Client: What chemical problem does this site on a dipteran gamma-glutamylcyclotransferase family protein pose?

Consultant: It mixes aromatic and aliphatic side chains with many acidic ones, so a binder must cover greasy surface without stranding polar groups. Every structure and outcome here is computed, with no laboratory measurement behind it.

Client: The target is MLRMSARVFVYGTLKSGEPNHHWLTKKENGHARFLGRGTTAVKFPLVVGTRYNIPFLLARPGDGNNIHGEIYEVDEAMFSKLDQLEDYPNYYDREEQTIRTETDGTMQCWLYLIRNFPEKMLSKPQLSSYHNTPDQPYSENYADSRPEDLVEDD

The starting binder, with three helices, is SPEARARRMMRRIEAMMRAMDRRGATEEDLRAFRDAVLDAHRLERENGVLSLAAVRYMLLLLEGYGLD

Backbone model:
């Protein structure tokens, strides 16, 4: 019997039709149920960074845009898996945020974001909705090299 | 050899940190960078799987200082 534990708002590569959505559908990870689309009530900077076109949500509330995304209800196993994928709390943090739904008012949902980032990242184009596109394709090729080899020698 | 690879890794981490430092990186960001690279390697050895979150964070720091 499934027991749902939390609501999670996803705004990047985990969304339906985006490159990492399969993590939410893999039964080995647990169970996730789509509840609908929504928009953050608080504004945040959402930027696409690095040559790998990675979306980052930056913890500067009040700046940027109201962020469009998807709401999932997840069980304890899936929530634990998402924490593992984001390496919470070490590299990504999470917090509850009010999400305005298309039909049912508001929901409190967990979302993952970056609290500590170089200020220069705020100078990148700030999005309201992320999509993987052929013009700036998301890539996980950074996983194919040792991390220390991803920059040129100085 | 494993020892030679470890030395090369540490030299590369230190070179990247020096480049970030020349670009004005805070002490906090330098430590976070070093920790992310080391954590990615540690988890790979222990579990056979990189922490891609650690790698993405490392890349964020590098881009913020103009090094991607």
């Amino acid at each position: 019997m499934l027991r749902m534990s939390a609501r999670v708002f996803v705004y990047g590569t985990l969304k339906s039709g985006e490159p990492n959505h399969h993590w939410l559908t893999k039964k080995e990870n647990g169970h996730a149920r789509f509840l609908g689309r929504g928009t953050t009530a608080v504004k945040f900077p959402l930027v696409v960074g690095t040559r790998y076109n990675i979306p980052f949500l930056l913890a500067r509330p009040g700046d940027g845009n109201n962020i469009h995304g998807e709401i999932y209800e997840v069980d304890e196993a899936m929530f634990s898996k998402l924490d593992q994928l984001e390496d919470y709390p070490n590299y990504y943090d999470r917090e509850e945020q009010t999400i305005r739904t298309e039909t049912d008012g508001t929901m409190q949902c967990w979302l993952y974001l970056i609290r500590n980032f170089p200020e220069k990242m705020l100078s990148k184009p700030q999005l309201s909705s992320y999509h993987n596109t052929p013009d700036q394709p998301y890539s996980e090729n950074y996983a194919d090299s040792r991390p220390e080899d991803l920059v040129e020698d100085d | 050899s494993p020892e030679a690879r470890a030395r090369r890794m540490m030299r590369r981490i230190e070179a990247m940190m020096r480049a970030m430092d020349r670009r004005g990186a805070t002490e906090e960001d330098l430590r976070a960078f070093r920790d992310a690279v080391l954590d990615a390697h540690r988890l790979e050895r222990e579990n056979g799987v990189l922490s891609l979150a650690a790698v993405r964070y490392m890349l964020l720091l590098l881009e913020g200082y103009g090094l991607d």

What does L60A, in binder helix 3, do?

Consultant: It is predicted to impair binding severely. Leucine rests against the target's F56, I114 and M121, whereas the alanine variant has no reliable placement. A methyl group probably leaves too much of this hydrophobic patch unfilled.

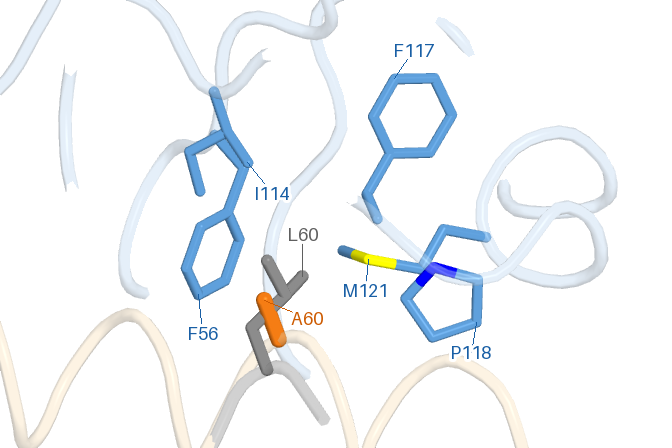
L60A near target F56, I114 and M121, with the old side chain gray, the new one orange and target residues blue. In every panel, a dashed line is a polar contact in that particular model; the description keeps to bonds found in a majority of the models.

Client: And L62V, on the same helix?

Consultant: Predicted binding is essentially unchanged. Leucine touches target V151, while the shorter valine finds no lasting partner, suggesting that this contact matters little. The starting design remains the current lead.

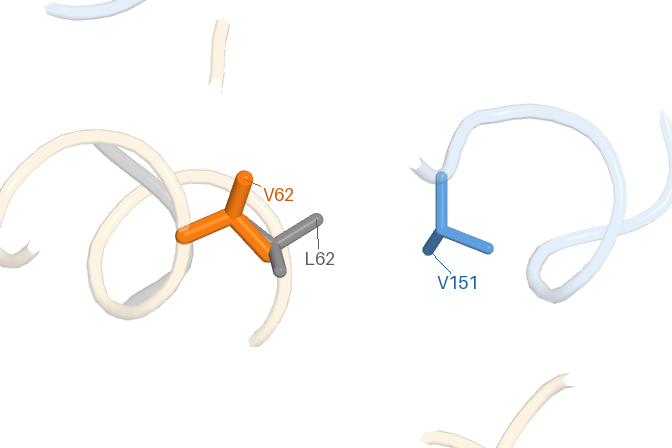
L62V beside target V151.

Client: What about A53W, early in helix 3?

Consultant: That variant comes out far behind in the prediction. Alanine nestles against target E86, D87 and Y92. Tryptophan adds a hydrogen bond to the target's L85 backbone but loses Y92, so the ring may be too bulky for this spot.

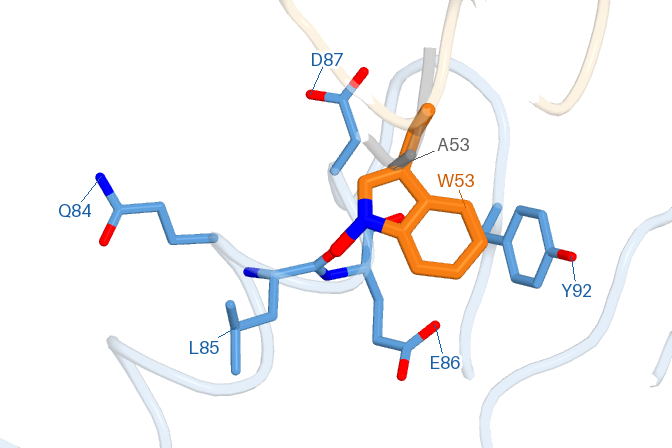
A53W with target L85, E86, D87 and Y92.

Client: How does L62K fare?

Consultant: It comes out about level in the prediction and is not kept. Lysine trades the contact with target V151 for a hydrogen bond to the L150 backbone. Together with valine, it suggests a tolerant position.

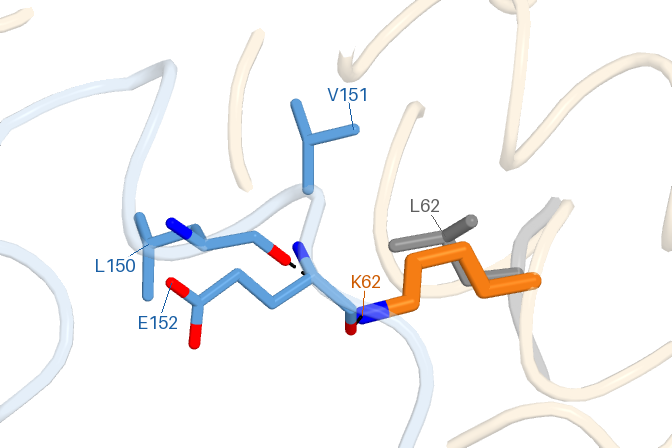
L62K near target L150 and V151.

Client: What happens with Y65Q, late in helix 3?

Consultant: The change is predicted to impair binding. Tyrosine lies against target P118, which glutamine only grazes. Aromatic faces pair well with proline rings, and a flexible amide is probably a poor substitute.

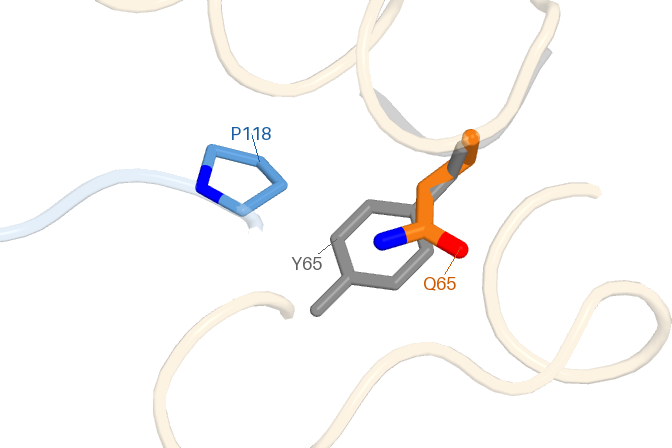
Y65Q beside target P118.

Client: And S51N, in the binder loop before helix 3?

Consultant: It is predicted to improve binding, and this variant becomes the current lead. Asparagine keeps serine's hydrogen bond to target D87 and also fits closely against that residue. Binder R42 gains a salt bridge to D87 too, so the benefit may be partly indirect.

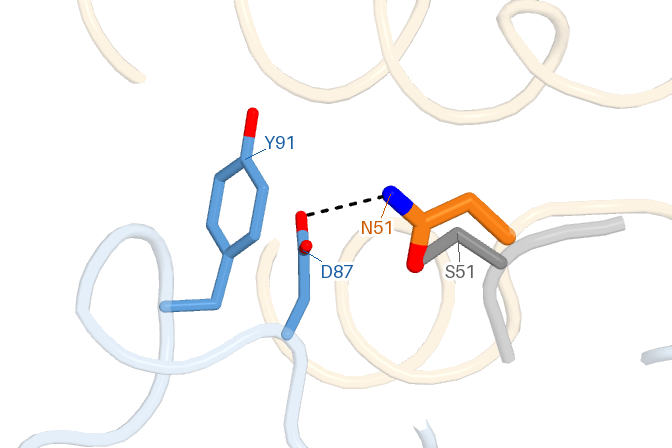
S51N with target D87 and Y91.

Client: What does L59W, midway along helix 3, do to that lead?

Consultant: The variant comes out behind in the prediction. Leucine sits among target T50, Y52, Y142 and L150. Tryptophan keeps Y52 and L150 but exchanges the others for target R51 and S145, perhaps because its broad ring cannot occupy the same space.

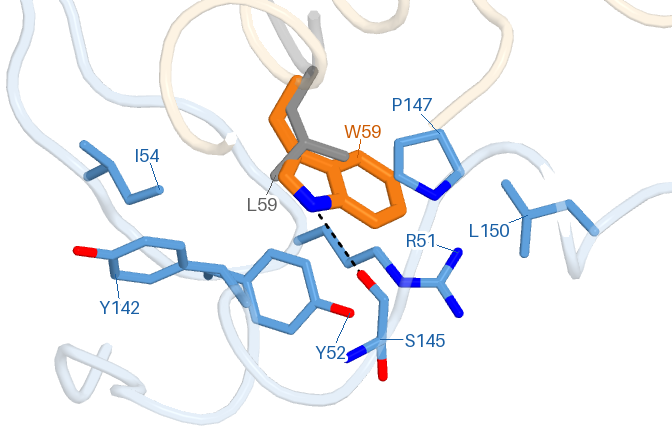
L59W among target R51, Y52, Y142, S145 and L150.

Client: And L59M?

Consultant: Methionine is also predicted to impair binding. It touches target Y52 and S145, loses T50, Y142 and L150, and the binder shifts. Both replacements give up T50 and Y142, suggesting that leucine's shape matters beyond its greasiness.

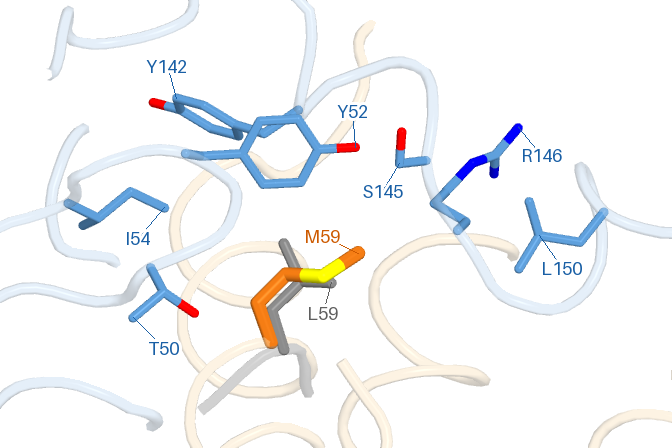
L59M among target T50, Y52, Y142, S145 and L150.

Client: How about L60Y?

Consultant: The prediction puts it far behind. In the current lead, leucine meets target F56, F117 and M121; with tyrosine, no dependable binding arrangement emerges. Since alanine also fares badly, this patch seems to need a medium-sized nonpolar side chain.

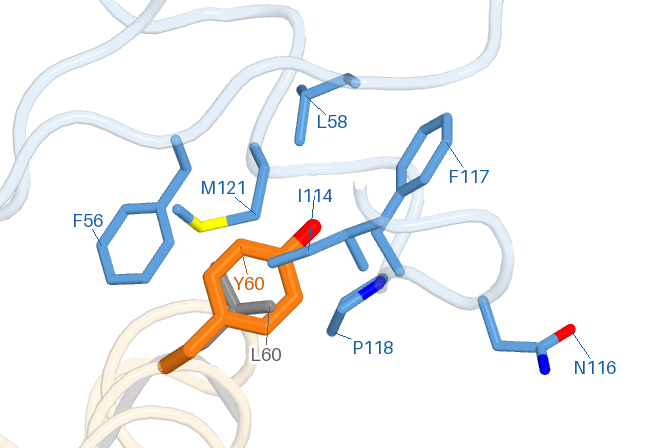
L60Y near target F56, F117 and M121.

Client: What follows from D39E, in helix 2?

Consultant: This change is predicted to impair binding. Aspartate touches target Y91 and hydrogen-bonds to it. Glutamate keeps the touch, loses the bond and brings its negative charge near target D87, where repulsion is plausible.

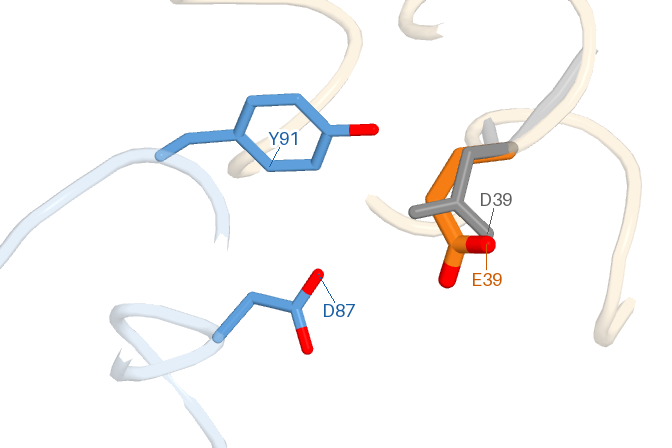
D39E with target D87 and Y91.

Client: Back in the loop, what about N51T?

Consultant: It comes out far behind in the prediction. Asparagine's hold on target D87 disappears, and threonine makes no consistent contact. Serine manages that hydrogen bond with a hydroxyl too, so threonine's extra methyl may be the obstacle.

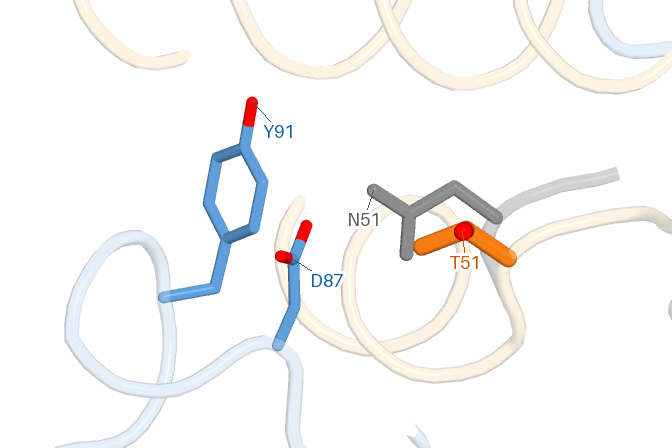
N51T near target D87 and Y91.

Client: And N51H?

Consultant: Histidine is predicted to impair binding, though less drastically. It leaves target D87 for a hydrogen bond to the A143 backbone, and binder R42 loses its salt bridge to D87. Across these variants, engaging D87 appears to be what counts.

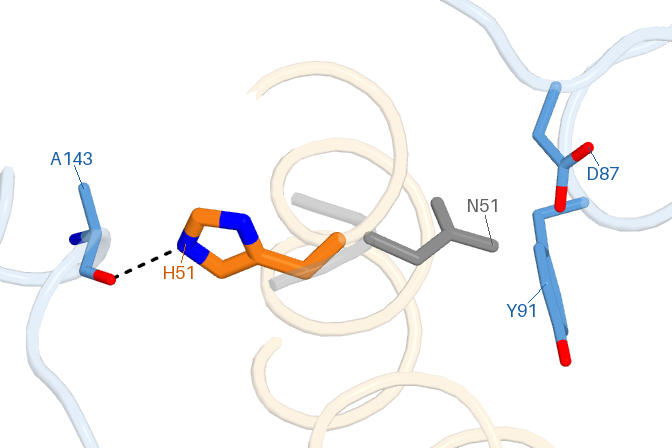
N51H with target D87, Y91 and A143.

Client: What does R23K, in helix 1, do?

Consultant: It leaves predicted binding about the same and is not adopted. Neither side chain holds a steady contact with the target, and the positive charge is preserved.

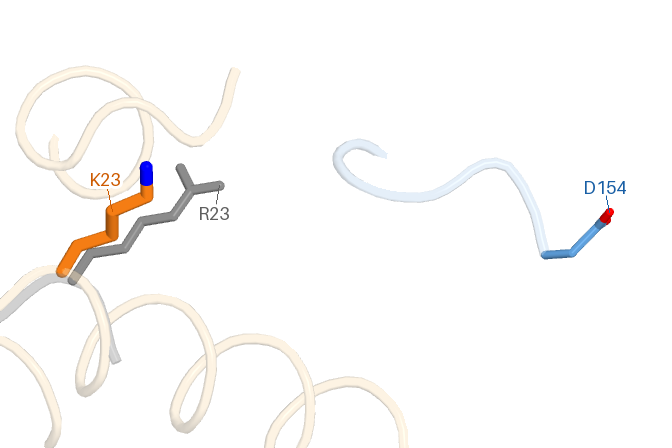
R23K with target D154.

Client: How does E63D, in helix 3, compare?

Consultant: It comes out ahead in the prediction and joins S51N in the current lead. Aspartate keeps glutamate's salt bridge to target K124 and hydrogen bond to the T50 backbone, and now also lies against T50. The shorter chain may fit more snugly, although binder D68 loses a salt bridge to target R51.

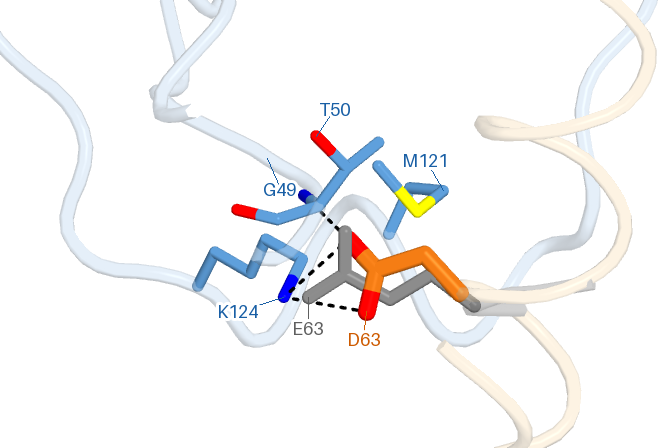
E63D among target G49, T50, M121 and K124.

Client: And E14R, in helix 1?

Consultant: Reversing that charge is predicted to improve binding, so it is carried forward. Glutamate has no stable partner, whereas arginine hydrogen-bonds to the target's N90 backbone and leans on N116. The binder also repositions: its M10 gains target Y91 and its M17 gains N116 and F117, while its R8, M9 and R12 lose contacts with target E148 and D149. The gain may reflect this whole rearrangement.

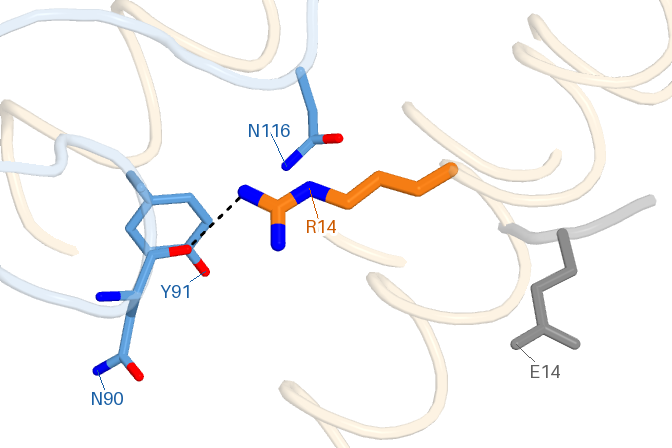
E14R near target N90, Y91 and N116, with the old binder laid onto the new pose.

Client: What about M17Q, on the same helix?

Consultant: It is predicted to impair binding sharply. Methionine spans target N116, F117 and P118, while glutamine merely brushes the last two. Binder R14 also loses its contact with N116. The side chains are similar in length, so the loss of nonpolar character is the likely cause.

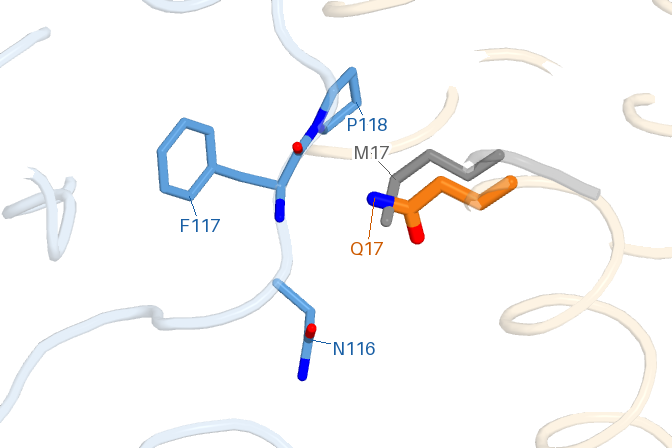
M17Q beside target N116, F117 and P118.

Client: Which design is best overall?

Consultant: The one combining S51N, E63D and E14R. It comes out far ahead of the start in the prediction, with a confidently modelled interface.

Its sequence is SPEARARRMMRRIRAMMRAMDRRGATEEDLRAFRDAVLDAHRLERENGVLNLAAVRYMLLLLDGYGLD

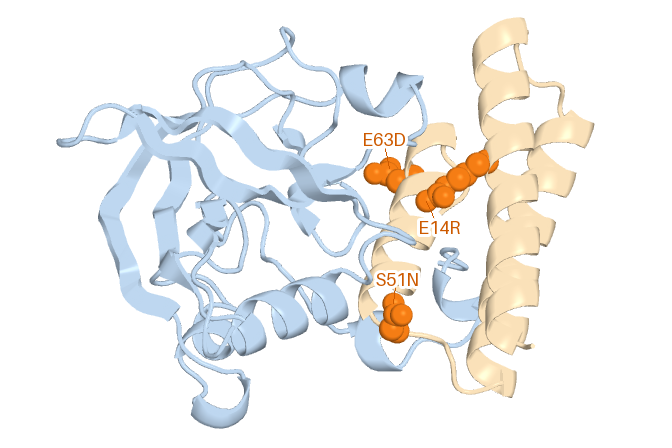
The final complex, with the target pale blue, the binder pale orange and side chains that differ from the start as orange spheres.

Client: So what does this target want from a binder?

Consultant: The predictions favor a closely fitted nonpolar core: binder L59 against target Y52, Y142 and L150, binder L60 against F56, F117 and M121, and binder M17 and Y65 at P118. Binder position 53 does better small.

Around that core, they favor binder N51 bonding to target D87, binder D63 pairing with K124 and the T50 backbone, and binder R14 reaching the N90 backbone. Binder positions 23 and 62 tolerate the changes tried.

They disfavor large rings at binder positions 53, 59 and 60, methionine at 59, alanine at 60, glutamine at 17 or 65, threonine or histidine at 51, and a longer acid at 39 that approaches target D87.